The target is a VapC family toxin of a type II toxin-antitoxin system, from Spirosomataceae.

Target sequence: MILDTNVYLKFCFEPSEKLEQLISQNALFAPSLLRFEVVNILRKYHFFKNVSLELVQAYEKNVFELIEAFVPDDELFTTAKELSFHLNHPIYDCLFLALALETSDIFATYDQKLSVKAASLNIATIDLNDL

Starting minibinder sequence: SIKLKLLRNLGKLGKKFFQLAAKGLKNKEELRKLLKKLVKKIQEEEDKEKILEILEKFSKVVDEIIEITKEEYKEEAFKLKEIVEEMKEIIESQ

Folding the sequences together gives this model.
């Protein structure tokens, strides 16, 4: 199952029983870019939301431990670039869509615009707002 | 690419491991560690023959899991071996 970065962070800060069940029942894969996005967002929580460095480090470790495999961005680049220009959408999100498309796996996000774009590619999606 | 096709099968393997853990057949963290170790070894290797050796060694680990599995869950545990054999076939077809 492919989750965008914000789903992982929502699991850290606002866990729910249904989200925990979804995560615990599936093997999770991500583009290697996810690591940089997680760290960048946690940095913002530290400086702007007063989250301690200890808690930032714990959340980083916990997110990376959930992920069974990171796929090198170079393996996804050609497909992600094609999707970015096809959808008129930032390439960074398109790495996640490319991974979901090439592995025939489920993509899940809270971003409704991104979810609609994924569905237009016949990528299976889960509506996380119905959880 | 062959590595992306193997990830699909590694996803099936992980889902089956977590189903067996939910039935109390093996500790979930032990099965997660086994999956991560397998994924890492495959991703670090470029030689198809060495990847087949990795999968063959892992198939023996699966045989041990099947052996200790309760009779009522053995058919489900045998699906782990089927997934590993599909991975070997993917490599051999390349």
């Amino acid at each position: 199952m492919i989750l965008d970065t914000n789903v992982y962070l929502k699991f850290c800060f606002e866990p729910s029983e249904k989200l925990e069940q979804l995560i615990s029942q599936n093997a999770l894969f991500a583009p290697s870019l996810l690591r940089f996005e997680v760290v960048n967002i946690l940095r913002k929580y530290h400086f702007f939301k007063n989250v301690s460095l200890e808690l930032v480090q714990a959340y980083e470790k916990n997110v990376f431990e959930l992920i069974e495999a990171f796929v090198p961005d170079d393996e996804l680049f050609t497909t992600a670039k094609e999707l970015s220009f096809h959808l008129n959408h930032p390439i960074y999100d398109c790495l996640f869509l490319a991974l979901a498309l090439e592995t025939s796996d489920i993509f899940a996000t809270y971003d409704q615009k991104l979810s609609v774009k994924a569905a237009s590619l016949n990528i299976a999606t889960i509506d996380l707002n119905d959880l | 690419s062959i590595k992306l096709k193997l990830l699909r099968n590694l996803g099936k393997l992980g889902k089956k491991f977590f189903q067996l853990a939910a039935k109390g057949l093996k500790n979930k963290e032990e099965l997660r560690k086994l999956l991560k170790k397998l994924v890492k070894k495959i991703q670090e290797e470029e030689d198809k023959e060495k990847i087949l050796e990795i999968l063959e060694k892992f198939s023996k680990v699966v045989d041990e899991i099947i052996e200790i599995t309760k009779e009522e869950y053995k058919e489900e545990a045998f699906k782990l071996k089927e997934i590993v054999e599909e991975m070997k076939e993917i490599i051999e077809s390349q």

All structures and changes in binding described here were computed, not measured.

## Trial 1: K16I/K40R

The binder mutations K16I/K40R were predicted to improve binding, and the variant became the incumbent. Neither position 16 in helix 1 nor position 40 in helix 2 made lasting contact with the target, before or after. The contacts therefore did not explain the gain, and neither mutation could be credited alone.

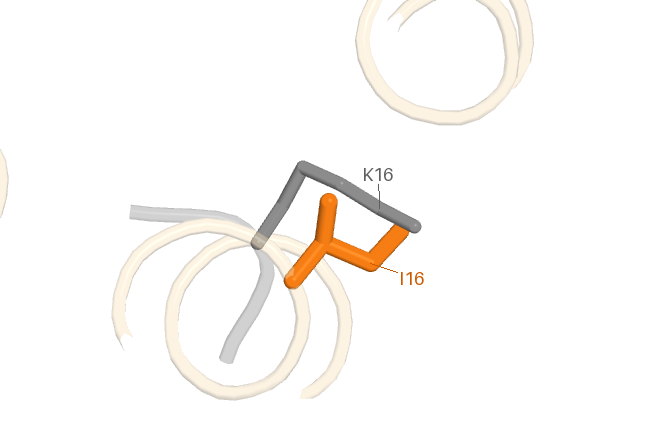
K16I, with the old side chain in gray and the new in orange; target residues, blue in the close-ups, are too distant to appear here. Dashes in these pictures mark polar contacts in a single prediction; the text goes by what most predictions agree on, which may be fewer bonds.

## Trial 2: L4V

L4V ranked lower than the incumbent. In helix 1, the leucine had rested against the target's V71, L76 and E102, whereas valine only grazed V71, E75, E102 and T103. Valine is also hydrophobic but one carbon shorter, so it probably lacked the reach to fill this patch.

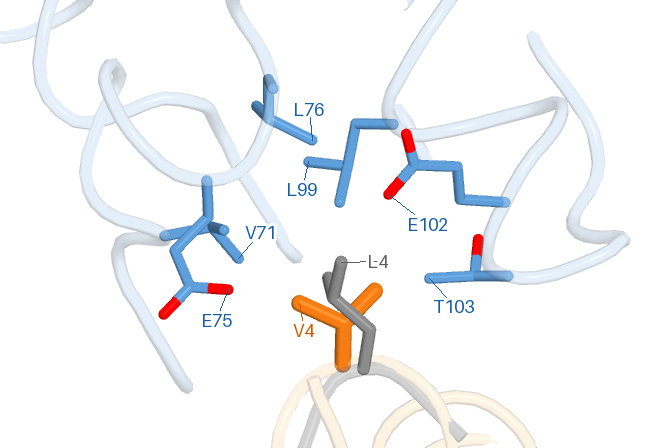
L4V beside target residues V71, E75, L76, L99, E102 and T103.

## Trial 3: K48N

K48N was predicted to be neutral and was not kept. Both lysine and asparagine at this helix 3 position stayed clear of the target, consistent with the charge there mattering little.

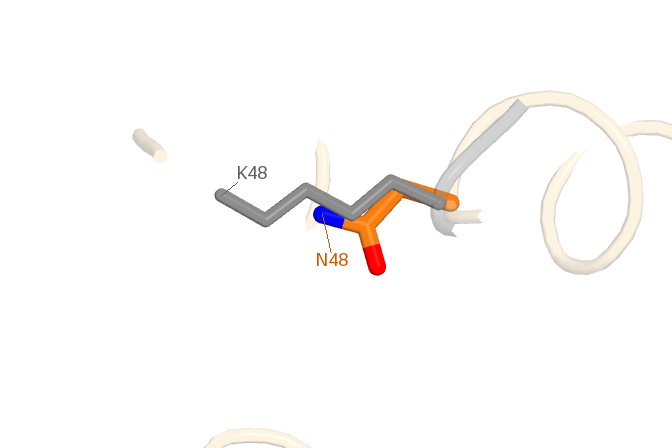
K48N, with no target residue near enough to show.

## Trial 4: R8I

R8I was predicted to impair binding severely. The helix 1 arginine had lain against the target's T103 and S104, but with isoleucine the binder could not be placed reliably. A long, flexible side chain with a polar tip plausibly suits these hydroxyl-bearing residues better than a shorter, purely hydrophobic one.

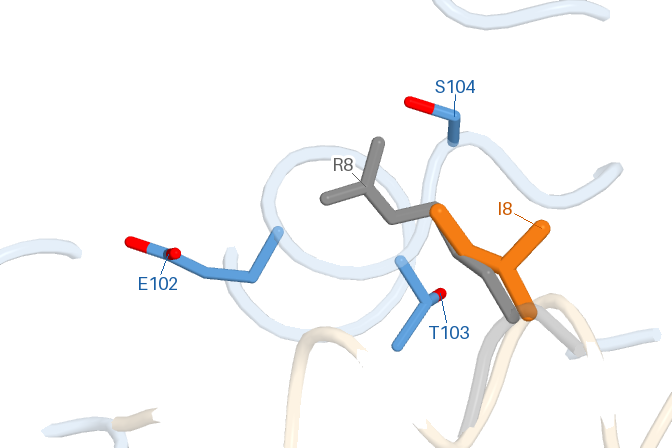
R8I near target residues E102, T103 and S104.

## Trial 5: R8I/F18S

R8I/F18S ranked far worse, again with no dependable binding mode. Serine removed the helix 1 aromatic ring that had covered the target's Q25, N26 and A27. Since R8I was already very damaging alone, the cost of losing that ring could not be judged.

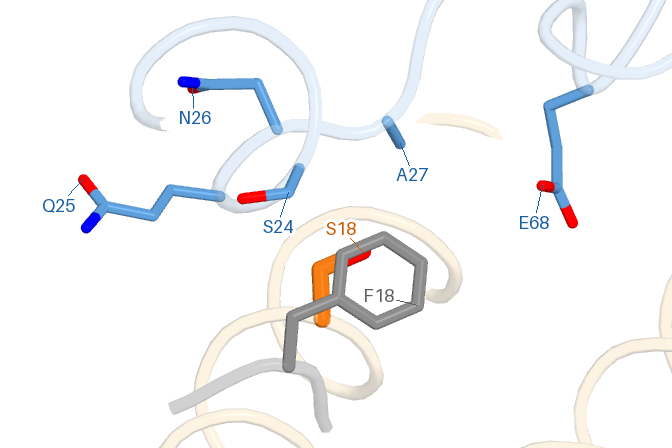
F18S with target residues S24, Q25, N26, A27 and E68.

## Trial 6: L4N/L7W

The pair L4N/L7W was predicted to be strongly deleterious, and the modelled complex became uncertain. The binder's L4 had sat against the target's V71, L76 and E102, and its helix 1 neighbor L7 against F29 and T103. A polar amide at one site and a bulky ring at the other could each have disturbed this largely hydrophobic fit.

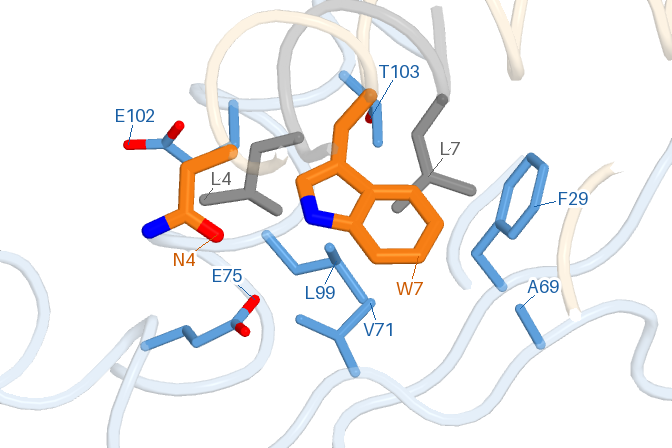
L4N/L7W among target residues including F29, A69, V71 and E102.

## Trial 7: K28S/L35R

With K28S/L35R, both in helix 2, the design ranked much lower and had no reliable placement. The binder's K28 had only brushed the target's S24, while L35 had leaned on the target's E68. An arginine near a glutamate might promise a salt bridge, but any such benefit failed to show in this pair, and the loss could not be assigned to either mutation.

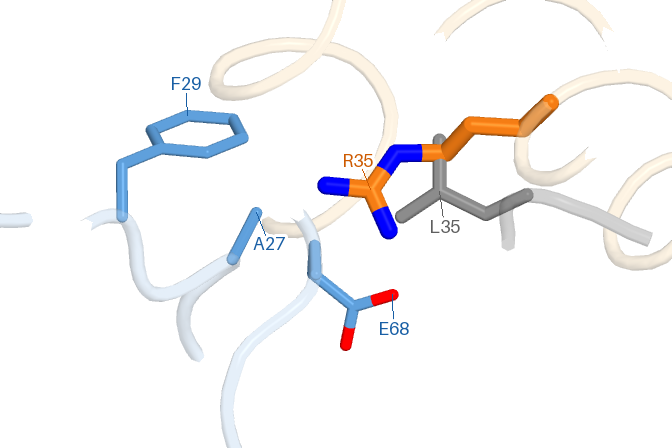
L35R, overlaid on the earlier design's pose, near target residues A27, F29 and E68.

## Trial 8: L7W

On its own, L7W ranked far below the incumbent. Leucine had fitted against the target's F29 and T103, while tryptophan left the binder's position unresolved. This mutation was thus enough for a loss like that in trial 6, probably because the indole was too large for the site.

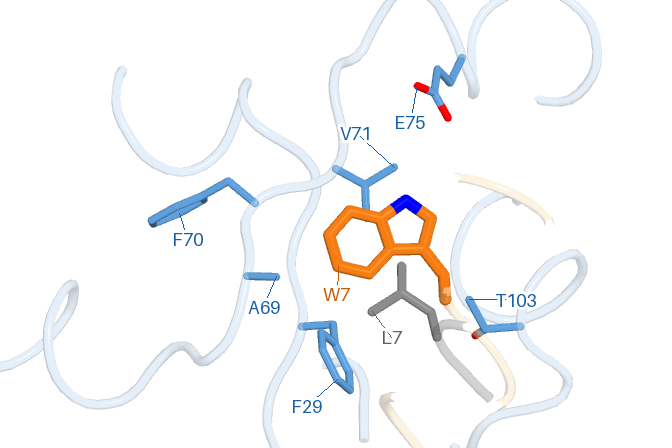
L7W with target residues F29, A69, F70, V71, E75 and T103.

## Trial 9: L4T/F18Q

L4T/F18Q was predicted to impair binding greatly, and no trustworthy complex emerged. Polar side chains replaced both the leucine against the target's V71, L76 and E102 and the phenylalanine over its Q25, N26 and A27. Losing nonpolar surface at two points along helix 1 was a likely cause, though the shares could not be separated.

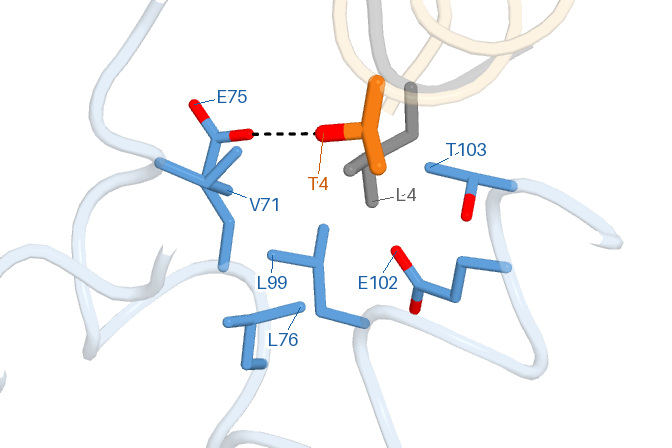
L4T facing target residues including V71, L76 and E102.

## Trial 10: K15R/I83L

K15R/I83L ranked higher and took over as the incumbent. In helix 1, K15 had made only glancing contact with the target's Q25 and N26, whereas R15 formed a salt bridge with its D105. Arginine's longer reach and broad guanidinium group suit pairing with a carboxylate. That bridge was a plausible source of the gain, but I83L, away from the target in helix 4, may also have contributed.

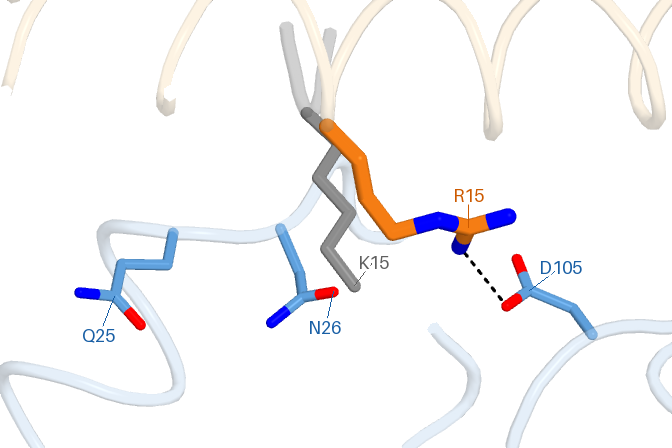
K15R with target residues Q25, N26 and D105.

## Trial 11: L35W

L35W was predicted to be highly deleterious. The leucine's contact with the target's E68 gave way to a complex too uncertain to interpret. Tryptophan's fused rings may have been more than this part of the interface could accommodate.

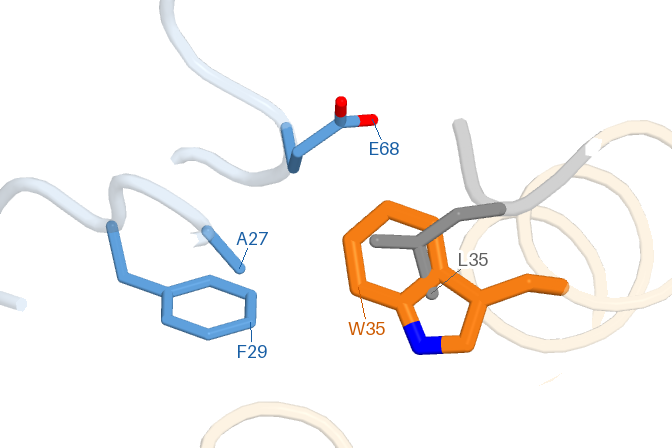
L35W near target residues A27, F29 and E68.

## Trial 12: L7W/R40H

L7W/R40H ranked far worse. Where L7 had met the target's F29, W7 also reached A69, V71 and T103, and the binder's K36 gained contact with the target's E68. However, the binder's L4 lost the target's V71 and L76, and its K28 lost a hydrogen bond to S24.

Position 40 remained off the interface. Together with trial 8, this suggested that tryptophan made its extra contacts at the expense of the surrounding fit.

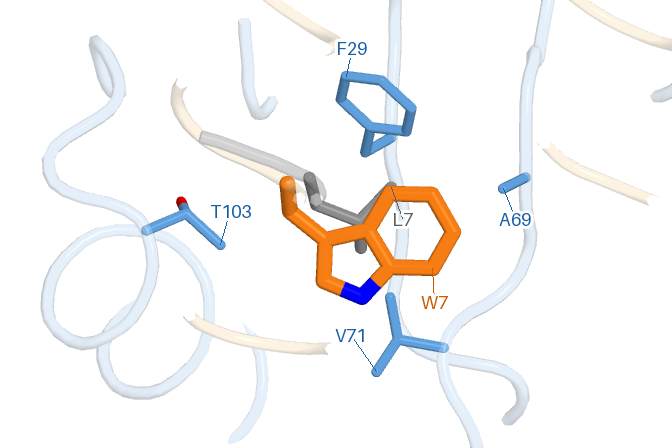
L7W against target residues F29, A69, V71 and T103.

## Trial 13: L4E

Predicted binding was badly impaired by L4E, which left the docking in doubt. A carboxylate replaced the leucine that had nestled against the target's V71 and L76. Burying a charge is costly, and the target's nearby E75 and E102 may have added repulsion.

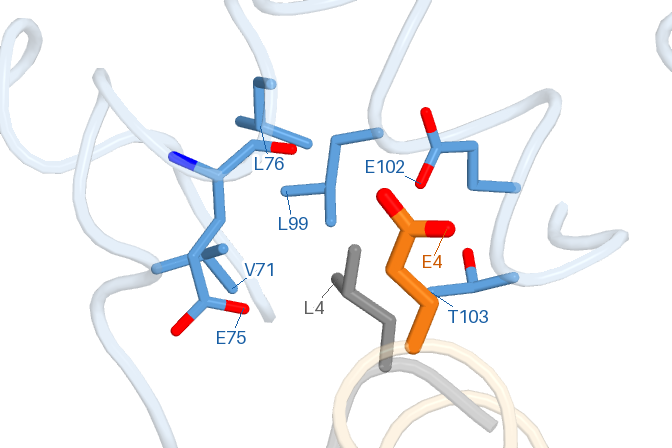
L4E, overlaid on the earlier design's pose, near target residues including V71, E75, L76 and E102.

## Trial 14: R15P

R15P ranked much worse, with no credible arrangement of the two chains. Proline could not maintain arginine's salt bridge with the target's D105. It also lacks a backbone amide hydrogen and may have distorted helix 1, so the loss need not reflect the bridge alone.

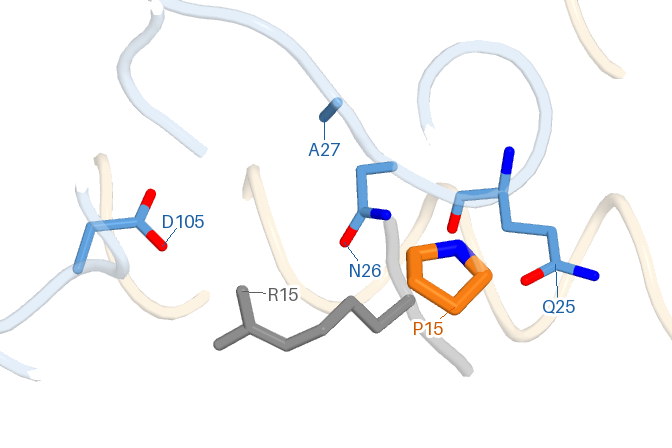
R15P with target residues Q25, N26, A27 and D105.

## Trial 15: R8L

R8L was predicted to be very deleterious, and the binder again lacked a well-defined position. Leucine generally suits helices better than isoleucine, yet it too failed to substitute for arginine against the target's T103 and S104. This pointed to arginine's length or polar tip as the feature that mattered.

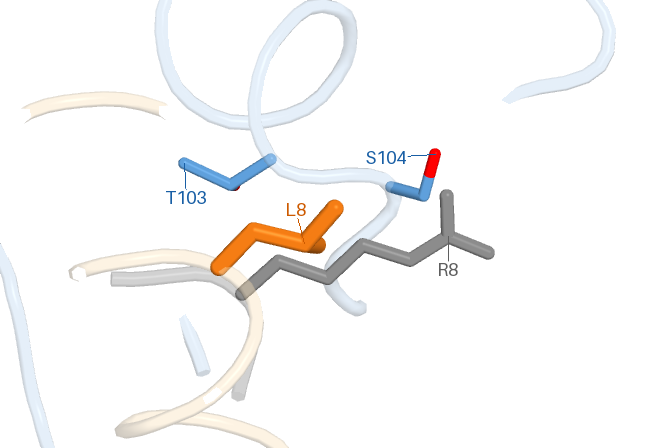
R8L beside target residues T103 and S104.

## Trial 16: F17L

F17L ranked better and became the incumbent. Neither side chain at this helix 1 position was in sustained contact with the target, so the interface contacts offered no explanation.

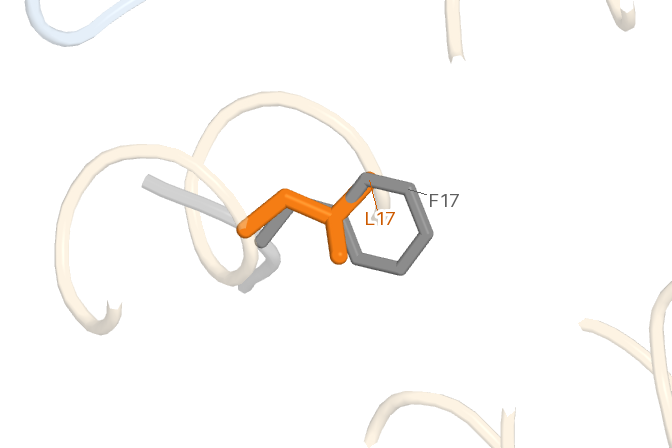
F17L, with no target residue close enough to draw.

## Trial 17: L35F

L35F was predicted to improve binding and was kept. Phenylalanine preserved leucine's contact with the target's E68 and extended it to A27. Given the result with tryptophan, a single flat ring seemed large enough to span these residues without crowding them.

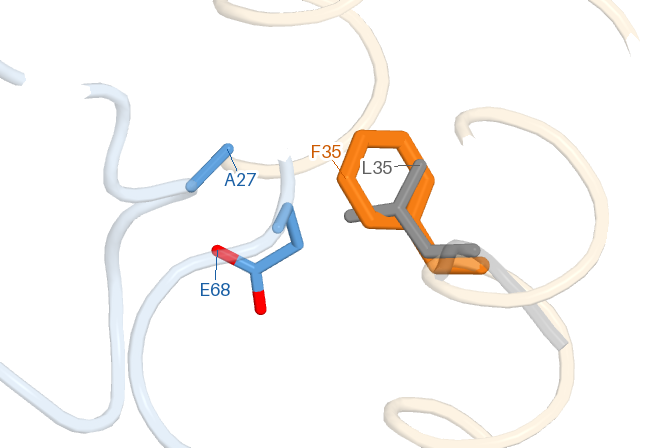
L35F against target residues A27 and E68.

## The final design

The best design overall carried K15R/K16I/F17L/L35F/K40R/I83L. It ranked far higher than the starting binder, and its interface was predicted with confidence.

Final sequence: SIKLKLLRNLGKLGRILFQLAAKGLKNKEELRKLFKKLVRKIQEEEDKEKILEILEKFSKVVDEIIEITKEEYKEEAFKLKELVEEMKEIIESQ

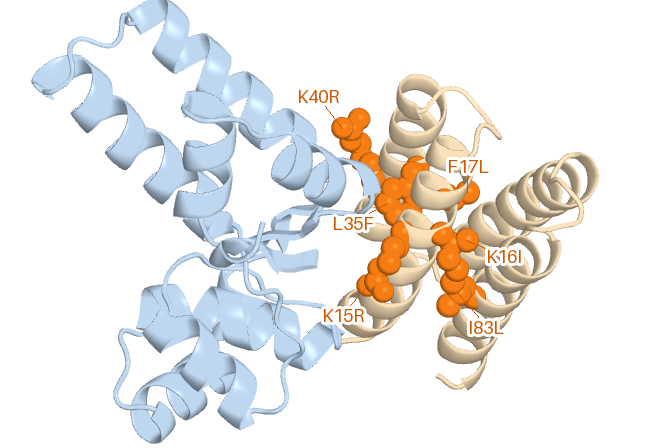
The final complex, with the target in pale blue, the binder in pale orange and the side chains that differ from the start as orange spheres.

## What this target wants

The predictions favored an interface carried by binder helices 1 and 2. In helix 1, they preferred leucine at position 4, against the target's V71, L76 and E102, and at position 7, against its F29. Arginine was favored at position 8, along the target's T103 and S104, and at position 15, where it ended up pairing with D105 and hydrogen bonding to N26. The binder's F18 covered the target's Q25, N26 and A27, although it was never mutated alone.

In helix 2, the predictions favored phenylalanine at position 35, spanning the target's A27 and E68. The binder's R32 formed a salt bridge with E68 and hydrogen bonds to the backbone of S24 and N26, its K36 bonded to the backbone of E65, and its K28 rested against S24. At the binder's N-terminus, S1 hydrogen bonded to the target's E75. None of these supporting contacts was tested in isolation.

The predictions argued against a shorter or acidic side chain at binder position 4, tryptophan at 7 or 35, branched hydrophobic residues at 8, and proline at 15. Polar replacements at 4 and 18 also fared poorly, though only in combinations. Some mutations away from the interface came with predicted gains, but the contacts supplied no rule for choosing them.